# A nanobody interface on a FecR family protein

The target was a FecR family protein from Comamonadaceae, possibly a single domain of it. The binding site was built largely from β-strands, with neighbouring loops and a short acidic helix near the C-terminus. The binder was a nanobody of 122 residues.

Target sequence: MFFPTLGWRCLPVLLLLSCQAFAQSSTIGYVKTVGGDASLVLGSDTTAAVVGMPIQEGHILKTGNAGGLGVVLKDNTSLSLGSNSEMAVRDFLYLPGKDALKLELGLVRGTLYYISGVIAKLRPDAVAIKTPTGMIGVRGTQFLVLVDPEDAK

Starting nanobody: QVQLVESGGGSVQPGESLRLSCQASGRDISDLFMAWYRQAPGKQRELVARISNEDVALYGDSAWGRFTISRDNTRNTVYLQMTSLNVEDTAVYYCNGREFSFSSLSPGDKYWGRGTQVTVSS

A model of the two together, with the target as the first chain:
């Protein structure tokens, strides 16, 4: 009975390949609708928005003059941006089994239509929308926020 | 033609209260975002408060905890209740209206009142 001795040389290569899989941040939601000029920015990378594209913490959502962008977060929060809008999803913590809930949005300019998801239904005080002039808490199940360019000062 | 007319300004002492009113005509405020801005001598105009068509209020840092914006759609009027006034609140206060299309989530034309003077002095 012979068994080949050459099989042991592949083990070092397999160990090197196993270290590559952890670099991706967790997905917090997805792009649901895109109209006109809409993009996602992460760090220095700008990508045109496409339906089904994953959202991560630190993404900045942008729309141009005729743009629109709708996203749904993993807690079913719905966020719709109108034209000339810029918003970040700054914090998203959705661990309801551990009572760990947080949603913080940064609306720099433009229009946000917000529809409450599970975080807001379980703990409305865990949701905040920060703007250049102040912070807005949840008001009912759905509402509009407008930040004029003049307010950015 | 859309018109916004402010009233309720005047001279008060520090710690006192005032209520400003903004009467709109030519447009229903139920379709608008309404706001109060102010401009102190030698300063740029700043947002004091904005209220959405669904009564969601946003306050500037200078107004937080002391001022309240509200609307009465049946009277086509927006209010600013100011409490605990201090000298730094001396300014001309302007009512503002902003057109908004819900179907496109797009703001449109702006409307401005002529302003009402608020003076806080000891």
């Amino acid at each position: 009975m012979f068994f080949p001795t050459l099989g042991w040389r592949c083990l070092p290569v397999l160990l090197l390949l196993s270290c590559q899989a952890f670099a991706q941040s967790s997905t917090i939601g997805y792009v649901k609708t895109v109209g006109g000029d809409a993009s996602l920015v992460l760090g220095s990378d700008t990508t045109a928005a496409v339906v089904g594209m994953p959202i991560q913490e630190g993404h900045i959502l942008k729309t141009g003059n005729a743009g629109g962008l709708g996203v749904v977060l993993k807690d079913n929060t719905s966020l719709s941006l109108g034209s000339n809008s810029e918003m970040a999803v700054r914090d998203f913590l959705y661990l309801p089994g551990k009572d760990a809930l947080k949603l913080e949005l940064g609306l720099v300019r433009g229009t946000l239509y917000y529809i409450s998801g599970v975080i807001a239904k379980l703990r409305p005080d865990a949701v905040a929308i920060k703007t250049p002039t102040g912070m807005i808490g949840v008001r009912g199940t759905q509402f509009l926020v407008l930040v004029d360019p003049e307010d950015a000062k | 033609q859309v018109q916004l007319v402010e009233s309720g300004g005047g001279s008060v002492q520090p710690g006192e209260s005032l209520r400003l009113s903004c009467q709109a005509s030519g447009r229903d405020i139920s379709d608008l975002f309404m706001a109060w801005y102010r401009q102190a001598p030698g300063k740029q105009r700043e947002l004091v408060a904005r209220i959405s068509n669904e009564d969601v209020a946003l306050y500037g840092d200078s107004a937080w905890g002391r001022f309240t914006i509200s609307r009465d759609n049946t009277r086509n009027t927006v209010y600013l209740q100011m409490t605990s006034l201090n000298v730094e609140d001396t300014a001309v206060y302007y009512c503002n209206g902003r057109e908004f299309s819900f179907s496109s989530l797009s703001p449109g034309d702006k409307y401005w009142g002529r302003g009402t003077q608020v003076t806080v002095s000891s």

Residues are numbered sequentially along each chain, not by an antibody scheme. All structures and outcomes here are computed predictions, with no affinity measurements behind them.

The target's strands presented Thr111, Tyr113, Ile136, Phe143, Leu144 and Leu146. Its Ser83, Thr133, Arg139 and Asp148 lay in loops, and Glu150 and Asp151 in the helix. A script chose the substitutions, each time altering the working design, the best so far, and each result was compared with that design.

## CDR3 at the loops of the site

Design 1 carried p.Ser106Arg in CDR3, where the serine had hydrogen-bonded to target Ser83. The change was predicted to be neutral, and the starting nanobody was kept. Arginine only grazed target Asn65, Ala66 and Ser83, which suggested that the original hydrogen bond was dispensable in this setting.

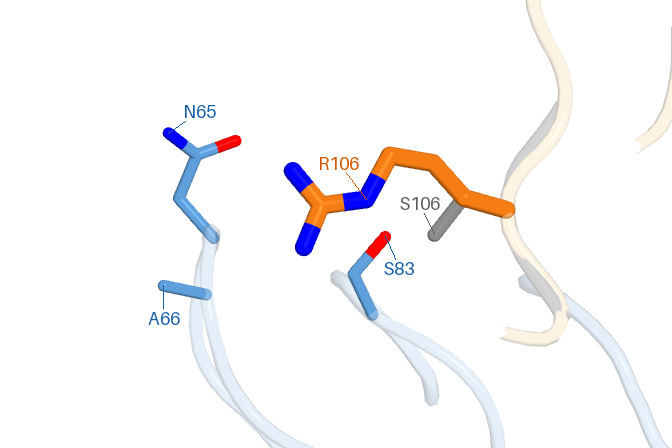
Close-up of p.Ser106Arg, with the old side chain in gray, the new one in orange, and target Asn65, Ala66 and Ser83 in blue. These views use one predicted model apiece and draw its polar contacts as dashes; the description keeps to bonds found in a majority of the models.

In design 2, p.Arg98Ile replaced a CDR3 arginine that lay against target Leu146 and formed a salt bridge with Asp148. It ranked higher and became the working design. Isoleucine packed against both target residues. Binder Tyr37 gained contact with target Glu150, while binder Lys110 lost its salt bridge to that glutamate. A compact hydrophobic group may have suited Leu146 well enough to outweigh the lost charge pairs.

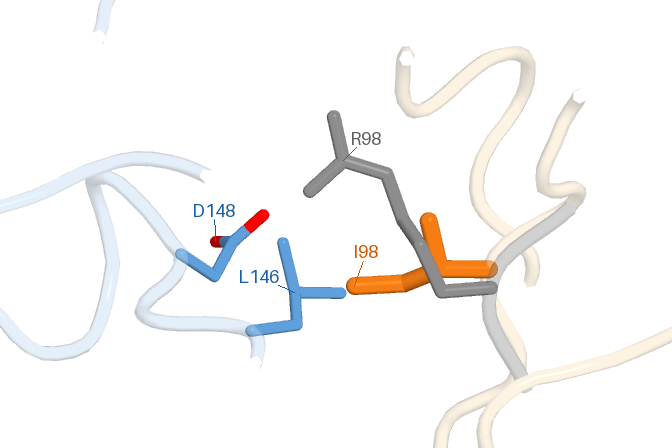
The p.Arg98Ile substitution beside target Leu146 and Asp148.

## CDR loops across the strands

Design 3 combined p.Ala57Ser and p.Tyr59Arg in CDR2 with p.Ile98Thr and p.Leu105Ile in CDR3. On the target, the alanine had brushed Arg139, the tyrosine had skimmed Thr133 and Gly134, and the isoleucine had covered Leu146 and Asp148. The leucine had rested on target Ser80, Gly82 and Tyr113, with a backbone hydrogen bond to Thr111.

The combination ranked far lower and was dropped. No reliable binding pose emerged, so neither new contacts nor an individual culprit could be identified.

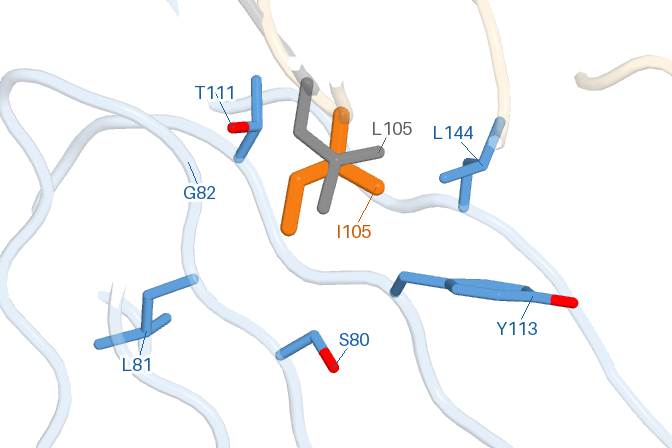
The p.Leu105Ile substitution among target Ser80, Gly82, Thr111, Tyr113 and Leu144.

Design 4 introduced p.Phe33Ile, p.Leu58Asn, p.Phe102Leu and p.Ser106Tyr. Binder Phe33 in CDR1 had covered target Leu144 and Leu146, and Leu58 in CDR2 had met target Gly134 and Ile136. In CDR3, Phe102 had leaned on target Leu144, and Ser106 had bonded to target Ser83.

The set was predicted to be strongly deleterious and was discarded. The complex could not be modelled with confidence. Removing aromatic rings and a leucine together may have left the hydrophobic strands poorly covered.

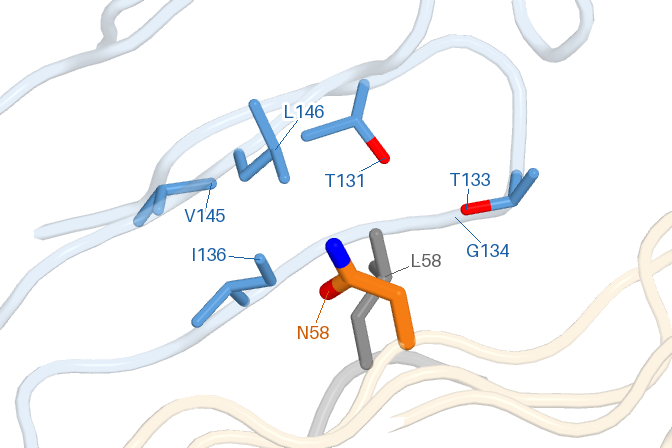
The p.Leu58Asn substitution near target Thr131, Gly134, Ile136 and Leu146.

Design 5 paired p.Val56Thr in CDR2 with p.Lys110Arg in CDR3. The valine had packed against target Arg139 and Phe143, and the lysine had formed a salt bridge with target Asp148. The modelled interface improved, and both substitutions were carried forward.

The contact partners stayed the same, so they did not explain the gain. Threonine adds polarity to a valine-like shape, and arginine offers a carboxylate more hydrogen-bond donors than lysine. Either could have helped.

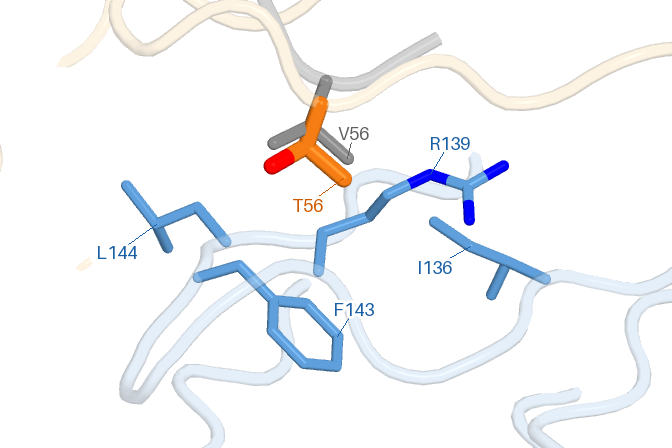
The p.Val56Thr substitution with target Ile136, Arg139, Phe143 and Leu144.

## The C-terminal stretch of CDR3

Design 6 made p.Asp109Asn, at a CDR3 position with no persistent target contact. Its rank was essentially unchanged, and design 5 remained the working design. Asparagine also stayed clear of the target, probably explaining why removing the charge mattered little.

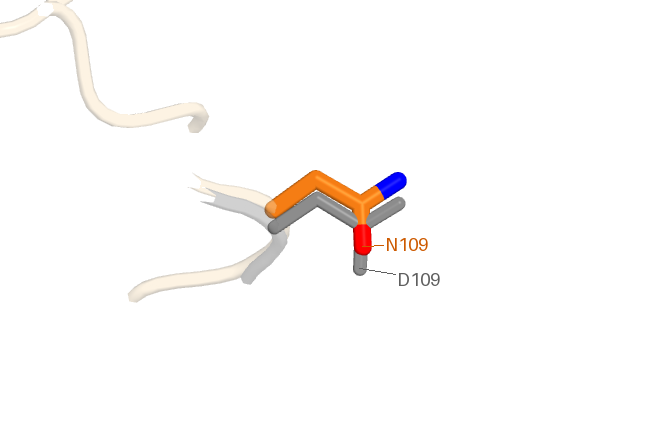
The p.Asp109Asn substitution, with no target residue near enough to be drawn.

In design 7, p.Pro107Leu replaced a CDR3 proline that lightly touched target Thr111 and Leu146. This was predicted to be neutral and was not retained.

Leucine packed against target Leu146, and binder Arg110 reached target Glu150. Binder Tyr37 moved its packing from target Glu150 to Asp151. Meanwhile, binder Arg45 lost a salt bridge to target Glu150, and binder Leu47 left target Asp151. Gains and losses apparently cancelled.

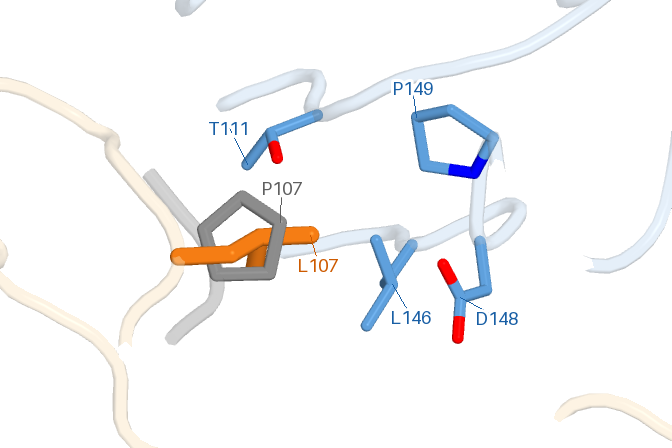
The p.Pro107Leu substitution beside target Thr111, Leu146, Asp148 and Pro149.

Design 8 brought together p.Ala57Asn, p.Phe102Val, p.Pro107Gly and p.Arg110Asn. The alanine had grazed target Ile136, and the proline target Thr111 and Leu146. The phenylalanine had covered target Leu144, while the arginine had paired with target Asp148.

It ranked far below the working design, which stayed in place. No dependable pose was found. Reduced packing, a more flexible loop and the missing positive charge were all plausible causes.

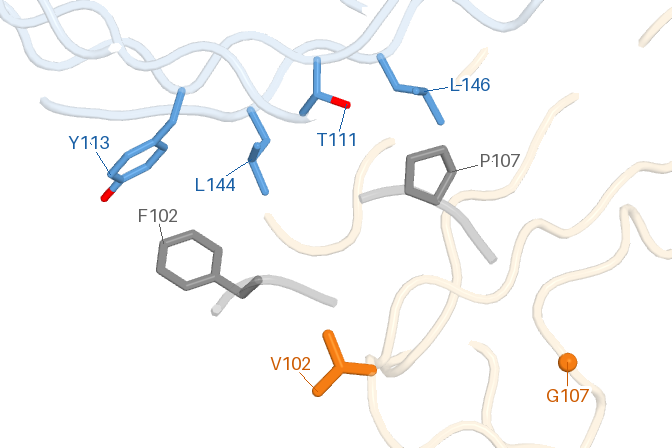
The p.Phe102Val and p.Pro107Gly substitutions, laid onto the earlier pose, near target Thr111, Tyr113, Leu144 and Leu146.

## Around target Leu144 and the Ser83 loop

Design 9 contained p.Asp31Asn in CDR1, p.Ser52Ala and p.Asn53Val in CDR2, and p.Ser104Thr in CDR3. Binder Asp31 and Asn53 had made no lasting contact. Ser52 had only brushed target Leu144, and Ser104 target Gly82 and Ser83. Together the substitutions were predicted to boost binding, and all were adopted.

Asn31 stayed out of contact, Ala52 and Val53 grazed target Leu144, and Thr104 kept the serine's light touch. The clearer changes lay nearby. Binder Glu54 now packed against target Phe143 and hydrogen-bonded to the backbone of Leu144. Binder Ser106 gained a bond to the backbone of target Ser83, although binder Leu105 left target Gly82. The substitutions may have acted indirectly by settling the loops, but none could be credited alone.

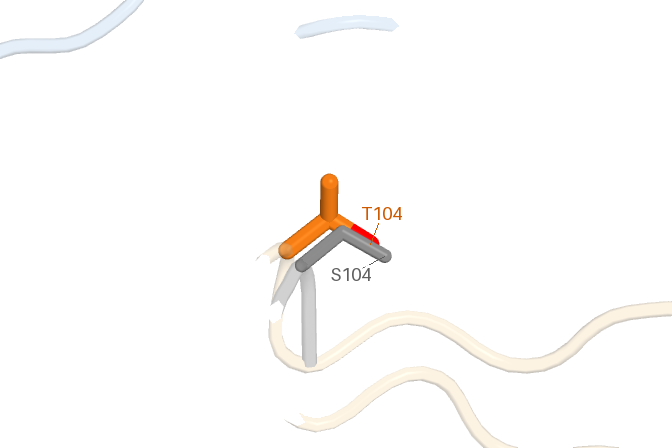
The p.Ser104Thr substitution, with no target residue within drawing range.

Design 10 combined p.Ala52Tyr, p.Thr104His, p.Leu105Phe and p.Arg110Gln. The alanine had skimmed target Leu144, and the threonine target Gly82 and Ser83. The leucine had sat against target Ser80 and Tyr113, its backbone bonded to Thr111, and the arginine had paired with target Asp148.

The modelled interface deteriorated severely, so design 9 was kept. The variant's placement was too uncertain to read contacts from. The new rings may have crowded the surface, and glutamine could not form a salt bridge.

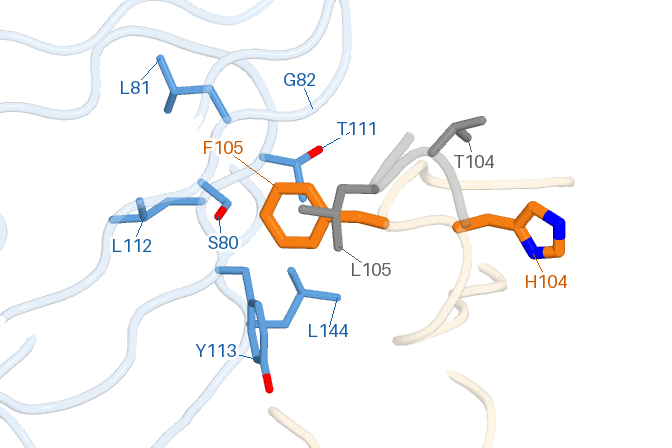
The p.Leu105Phe and p.Thr104His substitutions near target Ser80, Gly82, Thr111 and Tyr113.

Design 11 carried p.Phe33Tyr, p.Glu54Val, p.Leu105Met and p.Pro107Thr. The phenylalanine had covered target Leu144 and Leu146, and the glutamate had packed on target Phe143 and Leu144 while bonding to the latter's backbone. The leucine had engaged target Ser80, Thr111 and Tyr113, and the proline had grazed target Ser83, Thr111 and Leu146. The design ranked much lower and was set aside.

Tyr33 kept its partners, Thr107 packed on target Leu146, and Val54 retained only packing with target Leu144. Met105 left target Ser80 but reached Gly82, Leu144 and the Ser83 backbone. Binder Arg50 lost its hydrogen bond to the target Leu146 backbone, and binder Ser106 its bonds to target Ser83. The added contacts apparently could not offset these losses.

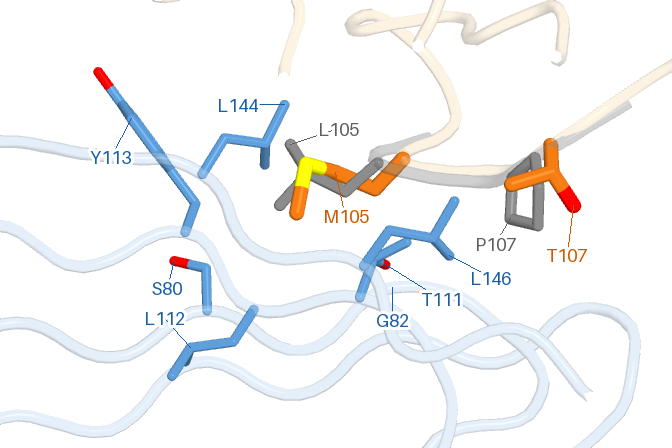
The p.Leu105Met and p.Pro107Thr substitutions among target Gly82, Thr111, Tyr113, Leu144 and Leu146.

Design 12 introduced p.Glu54Ile, p.Thr56Glu, p.Phe100Ile and p.Ser106Glu. The glutamate had engaged target Phe143 and Leu144, and the threonine target Arg139 and Phe143. The CDR3 phenylalanine had spanned target Thr111 and Leu144, while the serine had hydrogen-bonded to target Ser83. These changes were predicted to diminish binding greatly and were not kept.

Ile54 lost steady contact, and Glu56 touched only target Phe143, forming no salt bridge with Arg139. Ile100 held only target Leu144, and Glu106 merely brushed target Ser83. Binder Leu105 regained target Gly82, but contact had thinned at every substituted position, a likely reason for the decline.

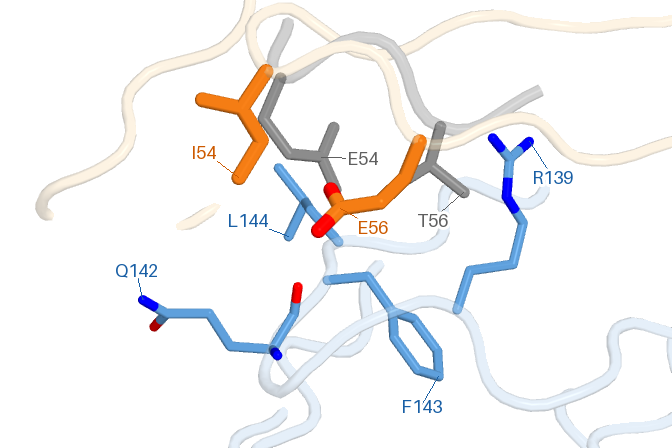
The p.Thr56Glu and p.Glu54Ile substitutions beside target Arg139, Gln142, Phe143 and Leu144.

## Target Leu146 and the acidic end

Design 13 comprised p.Arg50Thr, p.Ala52Ser, p.Leu58Phe and p.Ile98Leu. The CDR2 arginine had packed on target Leu146, bonded to its backbone and formed a salt bridge with Asp151. The alanine had grazed target Leu144, the leucine had met target Ile136, and the isoleucine had covered target Leu146 and Asp148. It ranked far lower, leaving the working design unchanged.

Thr50 and Ser52 made no lasting contact, Phe58 lay against target Arg139, and Leu98 scarcely reached target Leu146. Binder Tyr37, Leu47 and Glu54 lost their packing on target Glu150, Asp151 and Phe143, respectively. Losing the arginine's reach and charge may have contributed to this broad loosening.

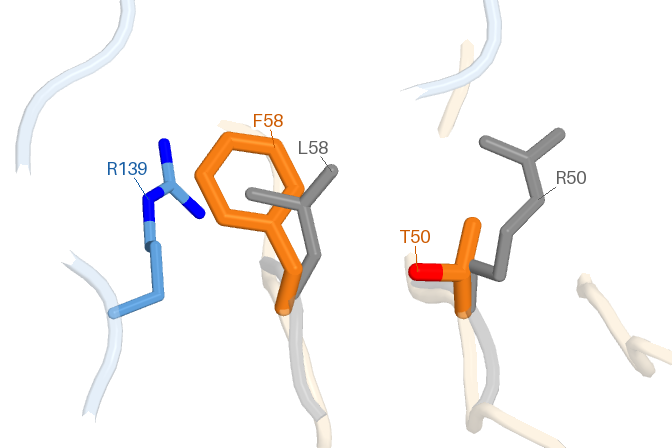
The p.Leu58Phe and p.Arg50Thr substitutions with target Arg139, the old binder laid onto the new pose.

Design 14 made p.Phe33Asp, p.Phe102Arg, p.Ser106Thr and p.Pro107Ile. Both phenylalanines had packed on target Leu144, with Phe33 also covering target Leu146. The serine had bonded to target Ser83, and the proline had skimmed target Ser83, Thr111 and Leu146. The prediction was strongly deleterious, and the set was dropped.

The nanobody shifted on the target. Asp33 only grazed target Leu144, Arg102 packed and hydrogen-bonded with target Tyr113, Thr106 lost contact, and Ile107 met target Thr111 and Leu146. Binder Gln44 and Arg50 found new packing, and binder Arg45 traded its salt bridge with target Glu150 for a bond to the Asp151 backbone. Binder Tyr37 lost its hold on both acids. Charged side chains were probably poor replacements for rings over the target's leucines.

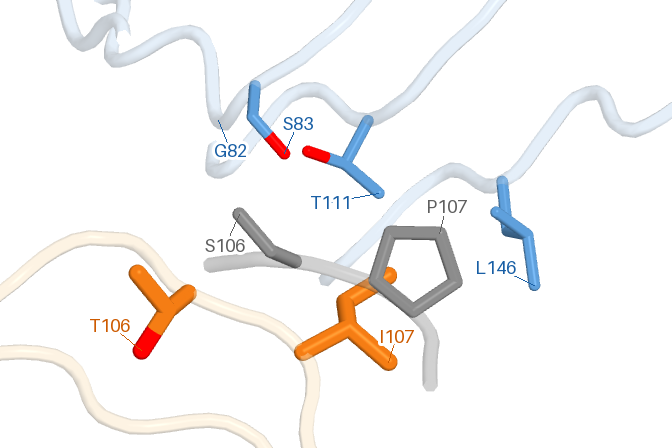
The p.Pro107Ile and p.Ser106Thr substitutions near target Gly82, Ser83, Thr111 and Leu146.

Design 15 paired p.Arg50Asn with p.Leu58Phe. The arginine had linked target Leu146 and Asp151, and the leucine had rested on target Ile136. The modelled interface deteriorated sharply, and neither substitution was retained.

Asn50 only brushed target Leu146, whereas Phe58 packed on target Ile136 and Val145. Binder Tyr37 exchanged packing on target Glu150 for a hydrogen bond to Asp148, and binder Ser106 lost its bond to the target Ser83 backbone. The missing arginine seemed the likelier cause, but both of its replacements came with p.Leu58Phe, so their effects could not be separated.

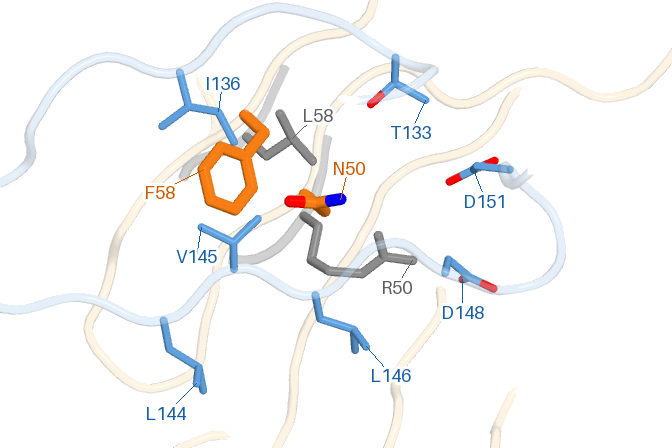
The p.Leu58Phe and p.Arg50Asn substitutions among target Ile136, Val145, Leu146, Asp148 and Asp151.

In design 16, p.Arg110Asp reversed the charge of the CDR3 residue paired with target Asp148. It was predicted to diminish binding greatly and was discarded. Aspartate made no steady contact, and binder Tyr37 lost its packing on target Glu150. A short negative side chain probably faced repulsion from this acidic region, where lysine and arginine had each formed a salt bridge.

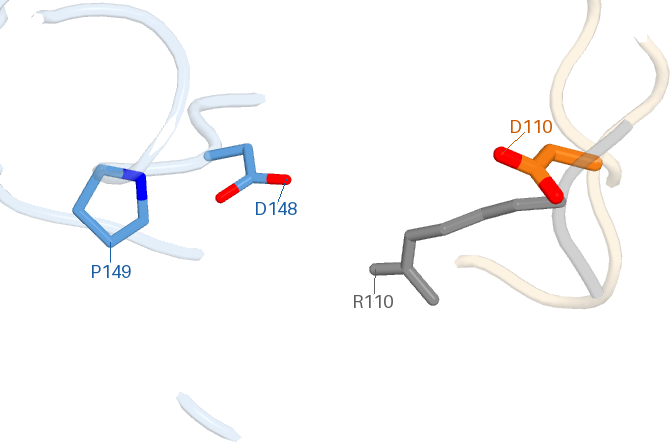
The p.Arg110Asp substitution beside target Asp148 and Pro149.

## The whole interface

Design 9 was the best overall, ranking far above the start with a confidently predicted interface. It carried p.Asp31Asn, p.Ser52Ala, p.Asn53Val, p.Val56Thr, p.Arg98Ile, p.Ser104Thr and p.Lys110Arg.

Final nanobody: QVQLVESGGGSVQPGESLRLSCQASGRDISNLFMAWYRQAPGKQRELVARIAVEDTALYGDSAWGRFTISRDNTRNTVYLQMTSLNVEDTAVYYCNGIEFSFSTLSPGDRYWGRGTQVTVSS

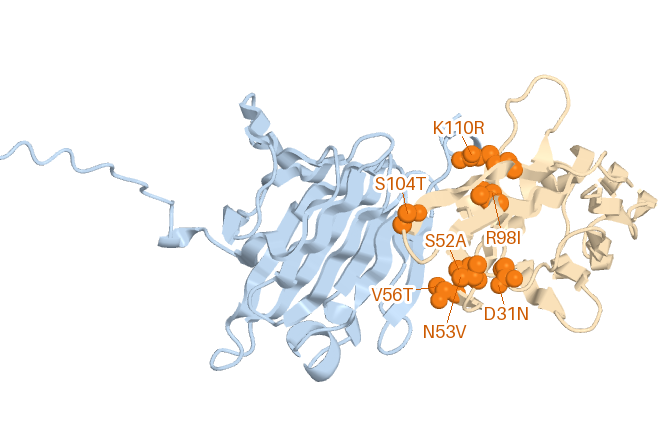
The final complex, with the target in pale blue, the binder in pale orange, and side chains that differ from the start as orange spheres.

The predictions favored hydrophobic cover for the target's strands. Binder Phe33, Phe100 and Phe102 surrounded target Leu144, while binder Ile98 sat on target Leu146 and outranked arginine there. Binder Leu58 met target Ile136, and binder Leu105 met target Tyr113. At the edges, the favored model had polar binder residues: Glu54 bonded to the target Leu144 backbone, Thr56 lay beside target Arg139, and Ser106 bonded to target Ser83.

At the acidic end, the predictions favored long, positive side chains. Binder Arg110, Arg50 and Arg45 paired with target Asp148, Asp151 and Glu150, respectively, supported by the nanobody's framework residues Tyr37, Leu47 and Trp112. Binder positions 106, 107 and 109 each tolerated a single substitution without benefit.

The clearest thing to avoid was a negative charge at binder position 110. The predictions also disfavored designs that shortened Arg50, replaced Glu54 with a branched hydrophobic residue, or altered Leu105 or the phenylalanines, although those changes were only tried in combinations.